# Fitting a nanobody to a HicA toxin

The target is a HicA family toxin from a type II toxin-antitoxin system in a Chloroflexota bacterium. The binder is a nanobody of 122 residues.

Target sequence: MDQPIRYRALLELVPHYGVFEDPRRGKGSERLWIRQLPDGSKRSIPVTCHHTGDVVGVGLVKAIRRRLLLTEKDGVPDEEFYARK

Starting nanobody: QVQLVESGGGLVQPGGSLRLSCAASGFTFDDFTMGWYRQAPGKQRELVARFITDVEPSYADSVKGRFTISGDNAKNTVYLQMNSLKPEDTAVYYCNALPTVTSADSDDYDYWGQGTQVTVSS

Predicted complex (target, then binder):
């Protein structure tokens, strides 16, 4: 079950799955996160963070997981995803 | 071709309301992120509201409680309802679209409309 998570925890977690910030993007607190898949396609979602201690709400966490293919169906168990908090 | 068509801008008195629309065409997508940005004279473009399918909308602090973003997935259209308008809301409003999936050979990451002028003046 998805739950809120601190932005810093996401920043430590998502590179493990090949997610990176688009170096050609980023204005102020807005970032574009990209995951390149083996089939050559890219998955992306914009993420806004003012402070790394901010809590990312459940809705955005679910969207991040779904859009970047980081759900349980995609092979990333909730226990693993939320282990770092 | 991807196109974003904005409408609904205009001149309105303080306290009034306007509804902006942004119709997207020219791409097929599973999900998308839509946003309204604005740029006032002499200021940088700023995010006003963001709509992500199945996510609660987010808003700039300056518009919370007055503006509402909503979507019609069947029409690929996003709306911005602007109530209790103030002179400080005067700006060119831009629609932005970011498809979730892009091919490796695409140079276009997101798309912008041409902008629609909103003027709040007595």
């Amino acid at each position: 079950m998805d739950q809120p998570i601190r932005y810093r925890a996401l920043l430590e977690l998502v590179p493990h799955y090949g997610v990176f910030e688009d170096p050609r993007r980023g204005k102020g607190s807005e970032r574009l996160w990209i995951r390149q898949l083996p089939d050559g396609s890219k998955r992306s979602i914009p993420v806004t963070c003012h402070h790394t201690g901010d809590v990312v709400g459940v809705g955005l966490v679910k969207a991040i997981r779904r859009r970047l293919l980081l759900t349980e169906k995609d092979g990333v168990p909730d226990e693993e995803f939320y282990a770092r908090k | 071709q991807v196109q974003l068509v904005e409408s609904g801008g205009g001149l309105v008195q303080p306290g009034g309301s306007l509804r902006l629309s942004c119709a997207a065409s020219g791409f097929t997508f599973d999900d998308f992120t839509m946003g309204w940005y604005r740029q006032a004279p002499g200021k940088q473009r700023e995010l006003v509201a963001r709509f992500i399918t199945d996510v609660e909308p987010s808003y700039a602090d300056s518009v919370k409680g007055r503006f509402t973003i909503s979507g019609d997935n069947a029409k690929n259209t996003v709306y911005l309802q602007m109530n209790s308008l103030k002179p400080e809301d005067t700006a060119v409003y831009y629609c932005n679209a970011l498809p979730t999936v892009t091919s490796a050979d695409s140079d276009d990451y997101d798309y912008w409309g041409q902008g629609t002028q909103v003027t709040v003046s007595s």

The site runs along a target strand through K42, S44 and P46, flanked by a helix bearing R67 and a loop bearing R24 and R25, with E30 and L32 on another strand. The nanobody's third binding loop, CDR3, pairs with the first strand through backbone hydrogen bonds. Numbering is sequential along each chain and follows no antibody scheme.

Every structure and outcome here is computed, not observed. Each mutant is compared with the working design, the best so far, and changed positions always belong to the nanobody.

## The contacts around P46 and R67

Problem: Mutant 1 changes L to G at position 98 and Y to V at position 109, both in CDR3. L98 rests against target P46, while Y109 grazes target D22, R24 and R25. What happens with smaller residues?

Solution: Predicted affinity is lower, and no reliable pose emerges. Glycine may leave P46 uncovered, though the two changes cannot be separated.

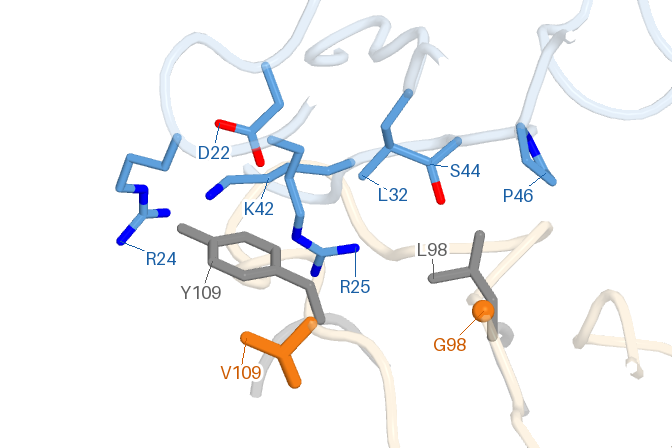
L to G at position 98 and Y to V at position 109, overlaid on the earlier pose near target R25 and P46, with old side chains gray, new ones orange and target residues blue. These views use one predicted model apiece and draw its polar contacts as dashes; the text counts only contacts that most of the models share.

Problem: Mutant 2 changes R to Y at position 50 in CDR2 and D to Q at position 110 in CDR3. R50 touches target P46 and forms a salt bridge with target E30; D110 forms one with target R25. Can neutral residues serve?

Solution: The mutant underperforms in silico, and its placement is uncertain. Removing both charge pairs at once is a plausible cause.

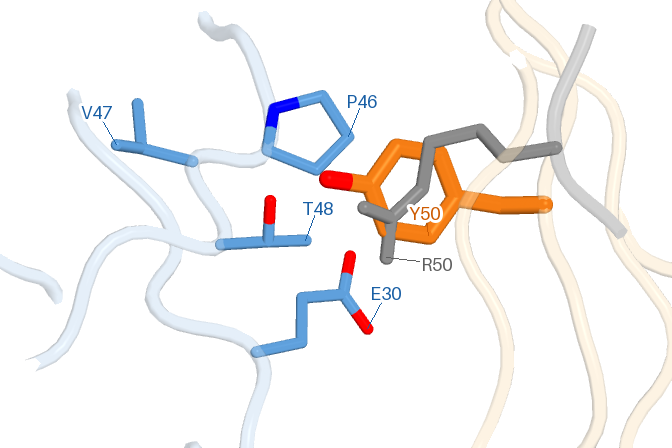
R to Y at position 50, near target E30 and P46.

Problem: Mutant 3 changes T to L at position 100. This CDR3 threonine pairs its backbone with target S44 and leans on target R67. How does leucine fare?

Solution: It is disfavored by the calculation. With no dependable pose, the contacts offer no explanation, and backbone pairing does not itself require threonine.

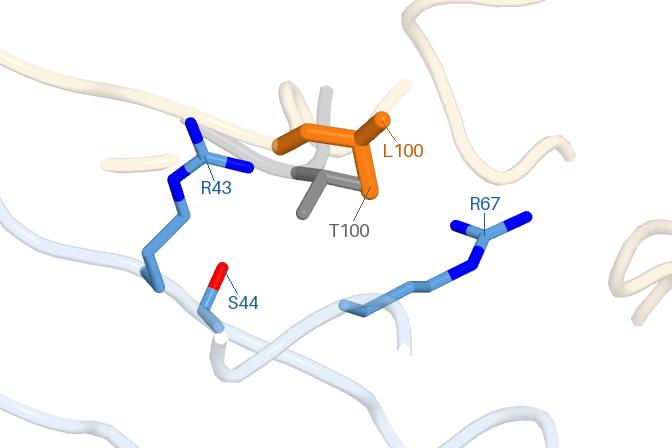
T to L at position 100, near target R43, S44 and R67.

Problem: Mutant 4 changes T to A at position 33 in CDR1 and Y to I at position 109. T33 touches target P46 and hydrogen-bonds to target R67, while Y109 skims the target's R24 loop. What does dropping both hydroxyls do?

Solution: The mutant outperforms in silico and becomes the working design. A33 keeps the P46 contact without the hydrogen bond, and I109 reaches target L32. Added nonpolar contact may help, but either change could be responsible.

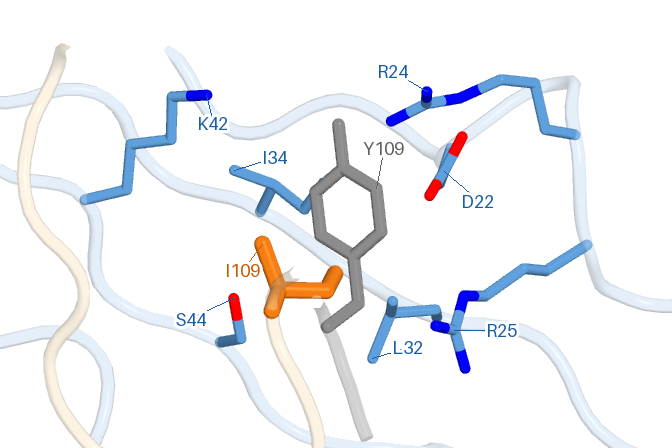
Y to I at position 109, near target R24, R25 and L32.

Problem: Mutant 5 changes R to N at position 50, L to T at position 98 and T to L at position 100. The old residues contact target E30 and P46, L32 and P46, and S44 and R67, respectively. How does the interface respond?

Solution: Predicted affinity is much lower, and the pose is unresolved. Losing a salt bridge and nonpolar bulk together may be the reason.

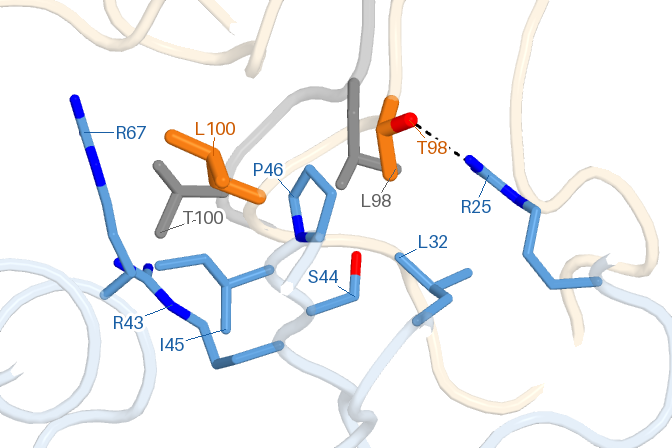
L to T at position 98 and T to L at position 100, near target L32, P46 and R67.

## CDR2 and the adjoining CDR3 contacts

Problem: Mutant 6 changes D to E at position 54, a CDR2 residue that only brushes target G59. Does a longer acid matter?

Solution: The score is essentially unchanged, so D54 stays. Glutamate makes the same glancing contact, suggesting a peripheral position.

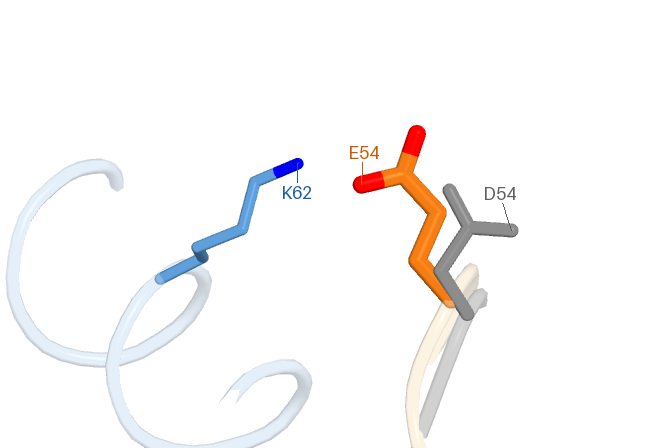
D to E at position 54, near target K62.

Problem: Mutant 7 changes L to F at position 98, where leucine lies against target L32 and P46. How does an aromatic ring compare?

Solution: It is far inferior by the score and yields no trustworthy pose. Phenylalanine is also hydrophobic, so its size or flat shape is the likely problem.

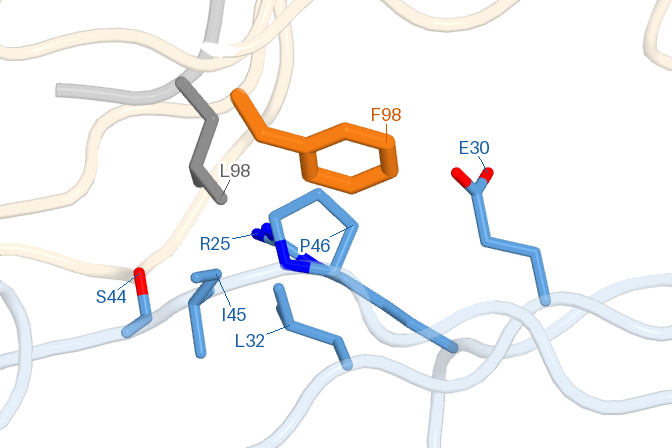
L to F at position 98, near target L32 and P46.

Problem: Mutant 8 changes R to K at position 50 and A to Q at position 104 in CDR3. R50 meets target E30 and P46; A104 touches target G40 and bonds to its backbone. What follows?

Solution: The calculation strongly disfavors the pair. Yet both new residues keep those contacts, while nanobody I52 gains target I45 and nanobody P99 bonds to target S44. The contacts do not explain the drop.

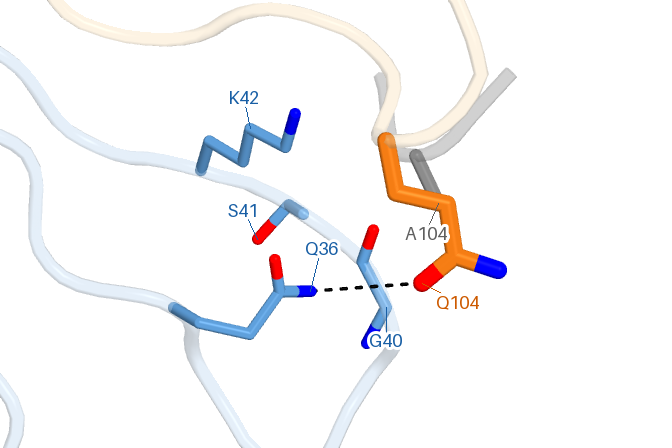
A to Q at position 104, near target G40 and S41.

Problem: Mutant 9 changes R to K at position 50 and S to H at position 58. R50 pairs with target E30, and S58, also in CDR2, sits against target T48. How does this combination do?

Solution: It underperforms badly in silico, with no credible placement. Both lysine mutants fare poorly, hinting that arginine's reach and broad charged group matter, but neither tests lysine alone.

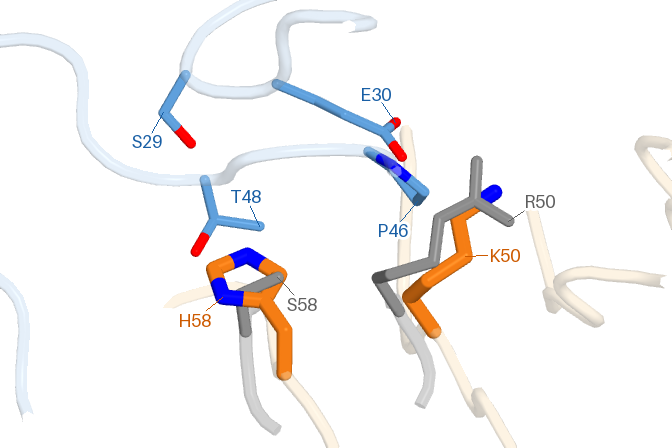
R to K at position 50 and S to H at position 58, near target E30 and T48.

## CDR3 along the strand and the arginine loop

Problem: Mutant 10 changes L to Q at position 98, T to I at position 100 and T to S at position 102. L98 covers target L32 and P46, and the threonines pair with the backbone of target S44 and K42. What is the effect?

Solution: Predicted affinity falls sharply, and the pose is uncertain. A polar amide on a nonpolar patch is one suspect among the three changes.

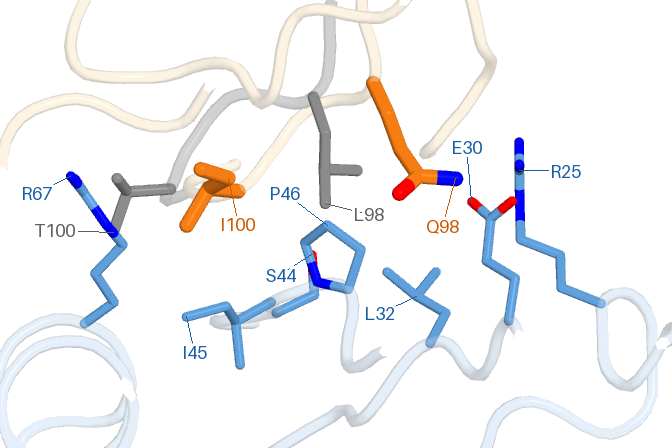
L to Q at position 98 and T to I at position 100, near target L32, S44 and P46.

Problem: Mutant 11 changes D to S at position 107, a CDR3 residue in faint contact with target R24. Does its charge count?

Solution: The calculation is indifferent, and D107 stays. S107 makes no lasting contact, but nanobody D108 forms salt bridges with target R24 and K42, perhaps compensating.

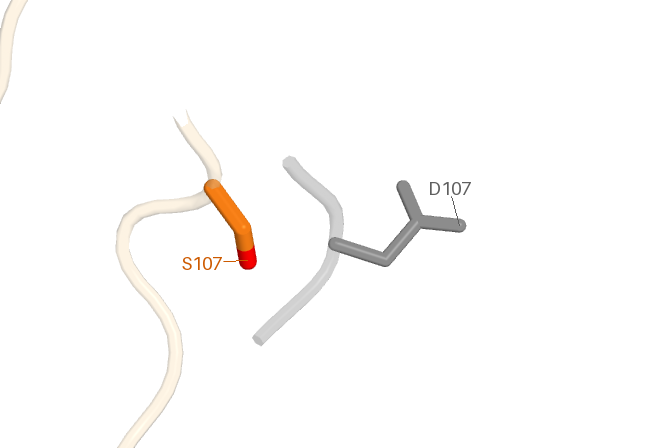
D to S at position 107, with the old binder overlaid on the new pose and no target residue close enough to draw.

Problem: Mutant 12 changes D to E at position 110, where aspartate forms a salt bridge with target R25. What does an extra methylene do?

Solution: Predicted affinity is higher, and E110 joins the working design. The bridge persists, and nanobody Y37, I52 and P99 gain contacts with target R25, I45 and S44, respectively, although L98 loses target L32. The longer acid may let its neighbors settle more comfortably.

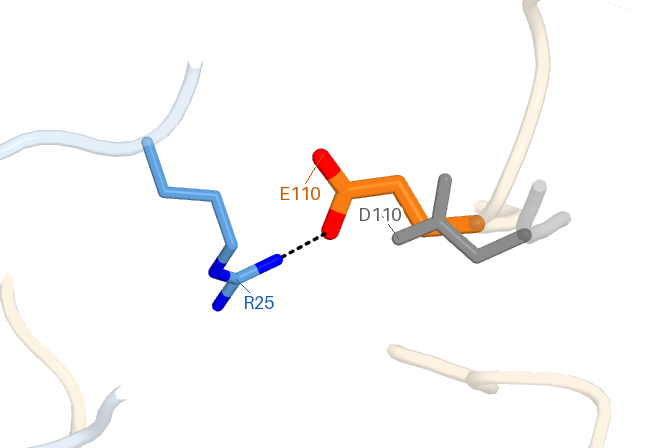
D to E at position 110, beside target R25.

Problem: Mutant 13 changes T to N at position 100 and V to W at position 101. T100 now hydrogen-bonds to target R67 as well as S44, and V101 touches target R43. How does the strand take these?

Solution: The mutant ties in silico and is set aside. N100 keeps the backbone pairing but loses the R67 hydrogen bond, while W101 adds target S41. The effects may be small or may cancel.

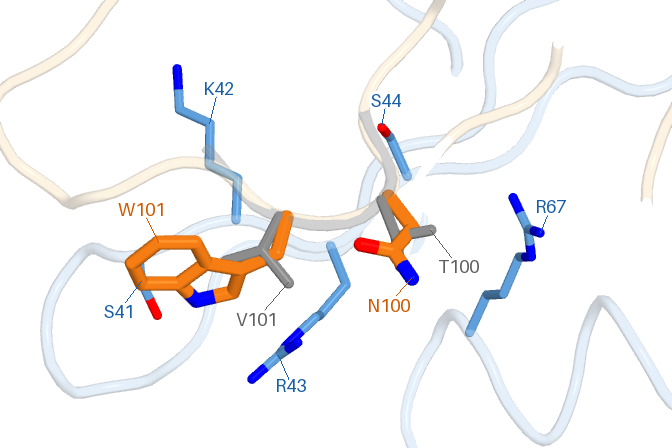
T to N at position 100 and V to W at position 101, near target S41, R43 and R67.

Problem: Mutant 14 changes A to P at position 104, which rests on target G40. Does a rigid residue suit this spot?

Solution: It is inferior by the score. P104 touches target G40 and S41, but nanobody F32 and Y37 lose their hydrogen bonds to target R67 and R25. Proline may constrain the loop enough to shift distant contacts.

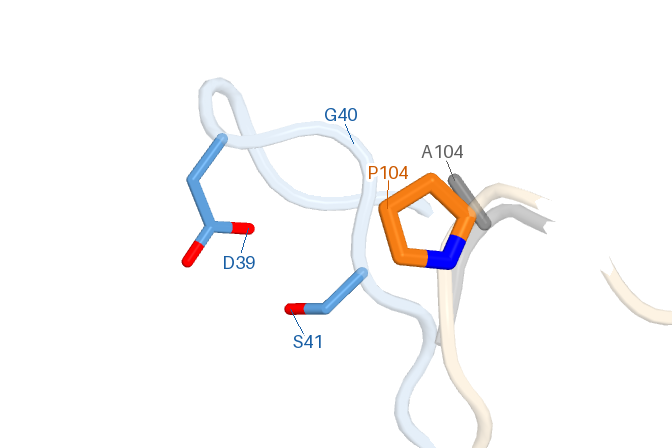
A to P at position 104, near target G40 and S41.

## CDR1 and the CDR3 side chains

Problem: Mutant 15 changes F to G at position 32, T to I at position 102 and I to Y at position 109. Nanobody F32 and T102 bond through their backbones to target R67 and K42, and I109 touches target L32. What results?

Solution: The calculation favors the trio, and all three are kept. Both backbone bonds survive, I102 adds side-chain contact with K42, and Y109 spreads across target D22, R24, L32, I34 and K42. Broader packing may explain the gain, though no change is isolated. The same tyrosine made little contact in the starting design, so context seems to matter.

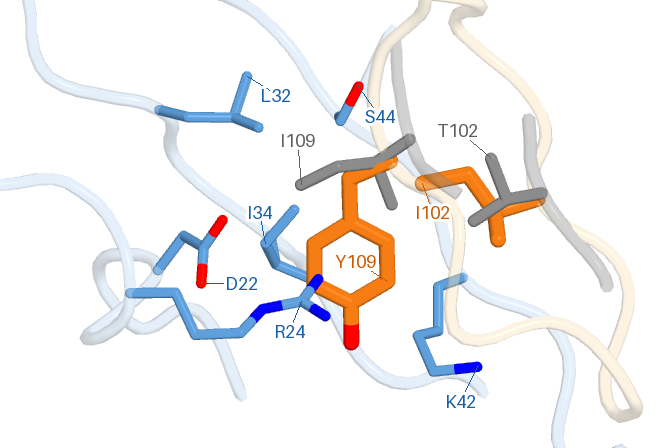
T to I at position 102 and I to Y at position 109, near target R24, L32, I34 and K42.

Problem: Mutant 16 changes F to L at position 29 in CDR1 and L to I at position 98. F29 grazes target R67, and L98 again meets target L32 and P46. How do these hydrophobic swaps compare?

Solution: The mutant is superior by the score and becomes the working design. L29 has no persistent target contact, I98 keeps both partners, and nanobody I52 regains target I45, lost in mutant 15. Isoleucine's branching may fit better, or L29 may act indirectly.

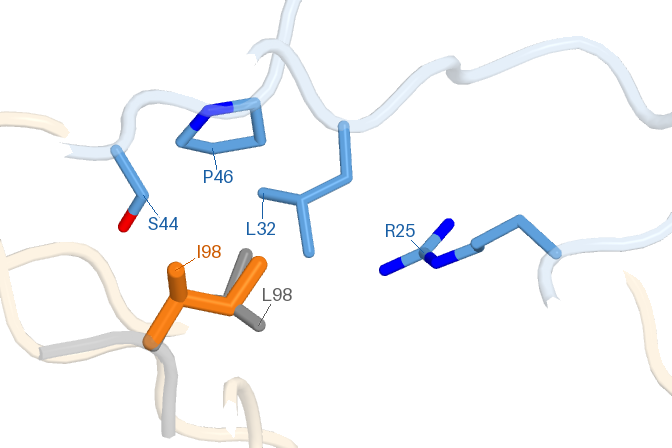
L to I at position 98, near target L32 and P46.

Problem: Mutant 17 changes T to G at position 100, I to V at position 102 and E to Q at position 110. The old residues engage target S44 and R67, K42, and R25, respectively. How much do these side chains matter?

Solution: Predicted affinity is about level, and the working design stands. G100 and V102 preserve the backbone pairing, and Q110 hydrogen-bonds to R25. Nanobody Y109 loses some packing, but new bonds from nanobody D31 to target R67 and D107 to target K42 may offset the losses.

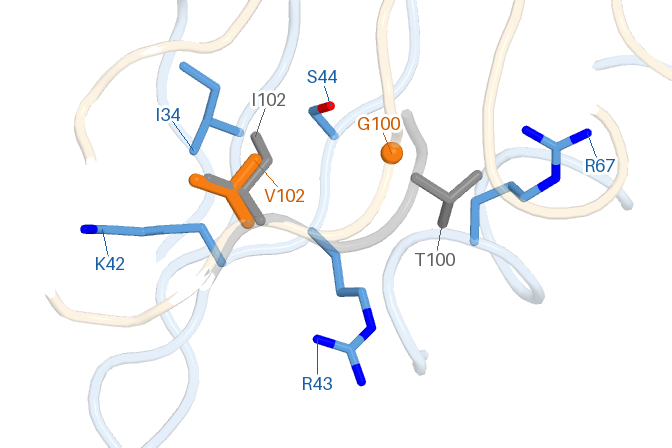
T to G at position 100 and I to V at position 102, near target K42, S44 and R67.

Problem: Mutant 18 changes T to L at position 100 and D to E at position 107. T100 contacts target S44 and R67, and D107 now bonds through its backbone to target R24. What does leucine do in this setting?

Solution: The calculation has no clear preference, so neither change is kept. Both backbone bonds remain, and L100 lies against target R43 and R67. Given mutant 3, tolerance for leucine apparently depends on the surrounding sequence.

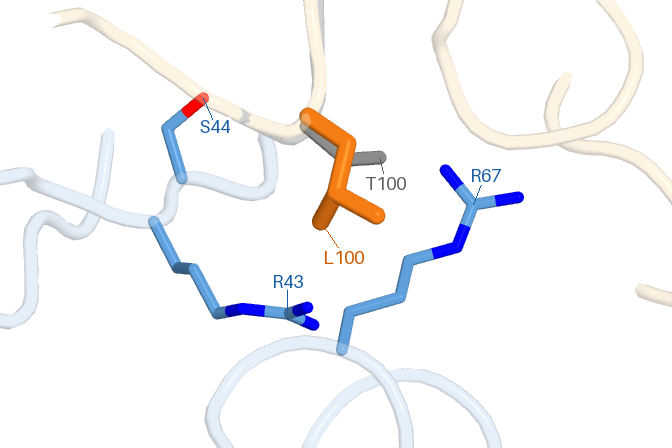
T to L at position 100, beside target R43, S44 and R67.

Problem: Mutant 19 changes I to W at position 98, where isoleucine sits on target L32 and P46. How does the largest side chain fare?

Solution: It underperforms in silico. W98 keeps both contacts and reaches target R25, but nanobody Y37 loses its R25 hydrogen bond and R50 loses target P46. The ring probably crowds its neighbors.

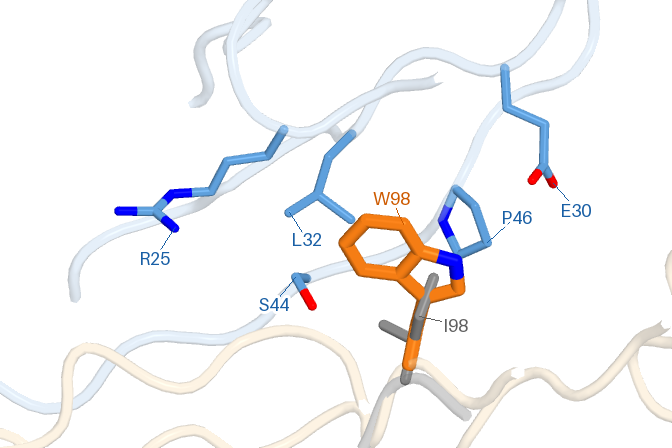
I to W at position 98, near target R25, L32 and P46.

## What this target wants

The best design overall is mutant 16, with a confidently modelled interface and much higher predicted affinity than the start. It carries L29, G32, A33, I98, I102 and E110, with position 109 back to tyrosine.

Final nanobody: QVQLVESGGGLVQPGGSLRLSCAASGFTLDDGAMGWYRQAPGKQRELVARFITDVEPSYADSVKGRFTISGDNAKNTVYLQMNSLKPEDTAVYYCNAIPTVISADSDDYEYWGQGTQVTVSS

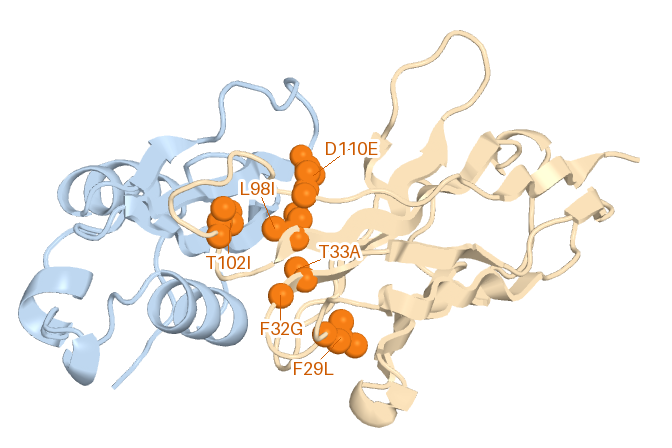
The final complex, with the target pale blue, the binder pale orange and side chains that differ from the start as orange spheres.

The predictions favor a CDR3 whose backbone pairs with target S44 and K42 at positions 100 and 102, where side chains have some freedom in the later designs. Position 98 appears stricter, preferring leucine or isoleucine against target L32 and P46. Aromatic residues there are disfavored, as are the combinations containing small or polar ones.

Around that core, the predictions favor arginine at 50 facing target E30, although every replacement came with other changes. Glutamate is preferred over aspartate at 110 facing target R25. The best design also has a small alanine at 33 against target P46, isoleucine at 102 along target K42, and tyrosine at 109 over target L32 and I34. Proline at 104 is best avoided, while the changes tried at 54 and 107 make little computed difference.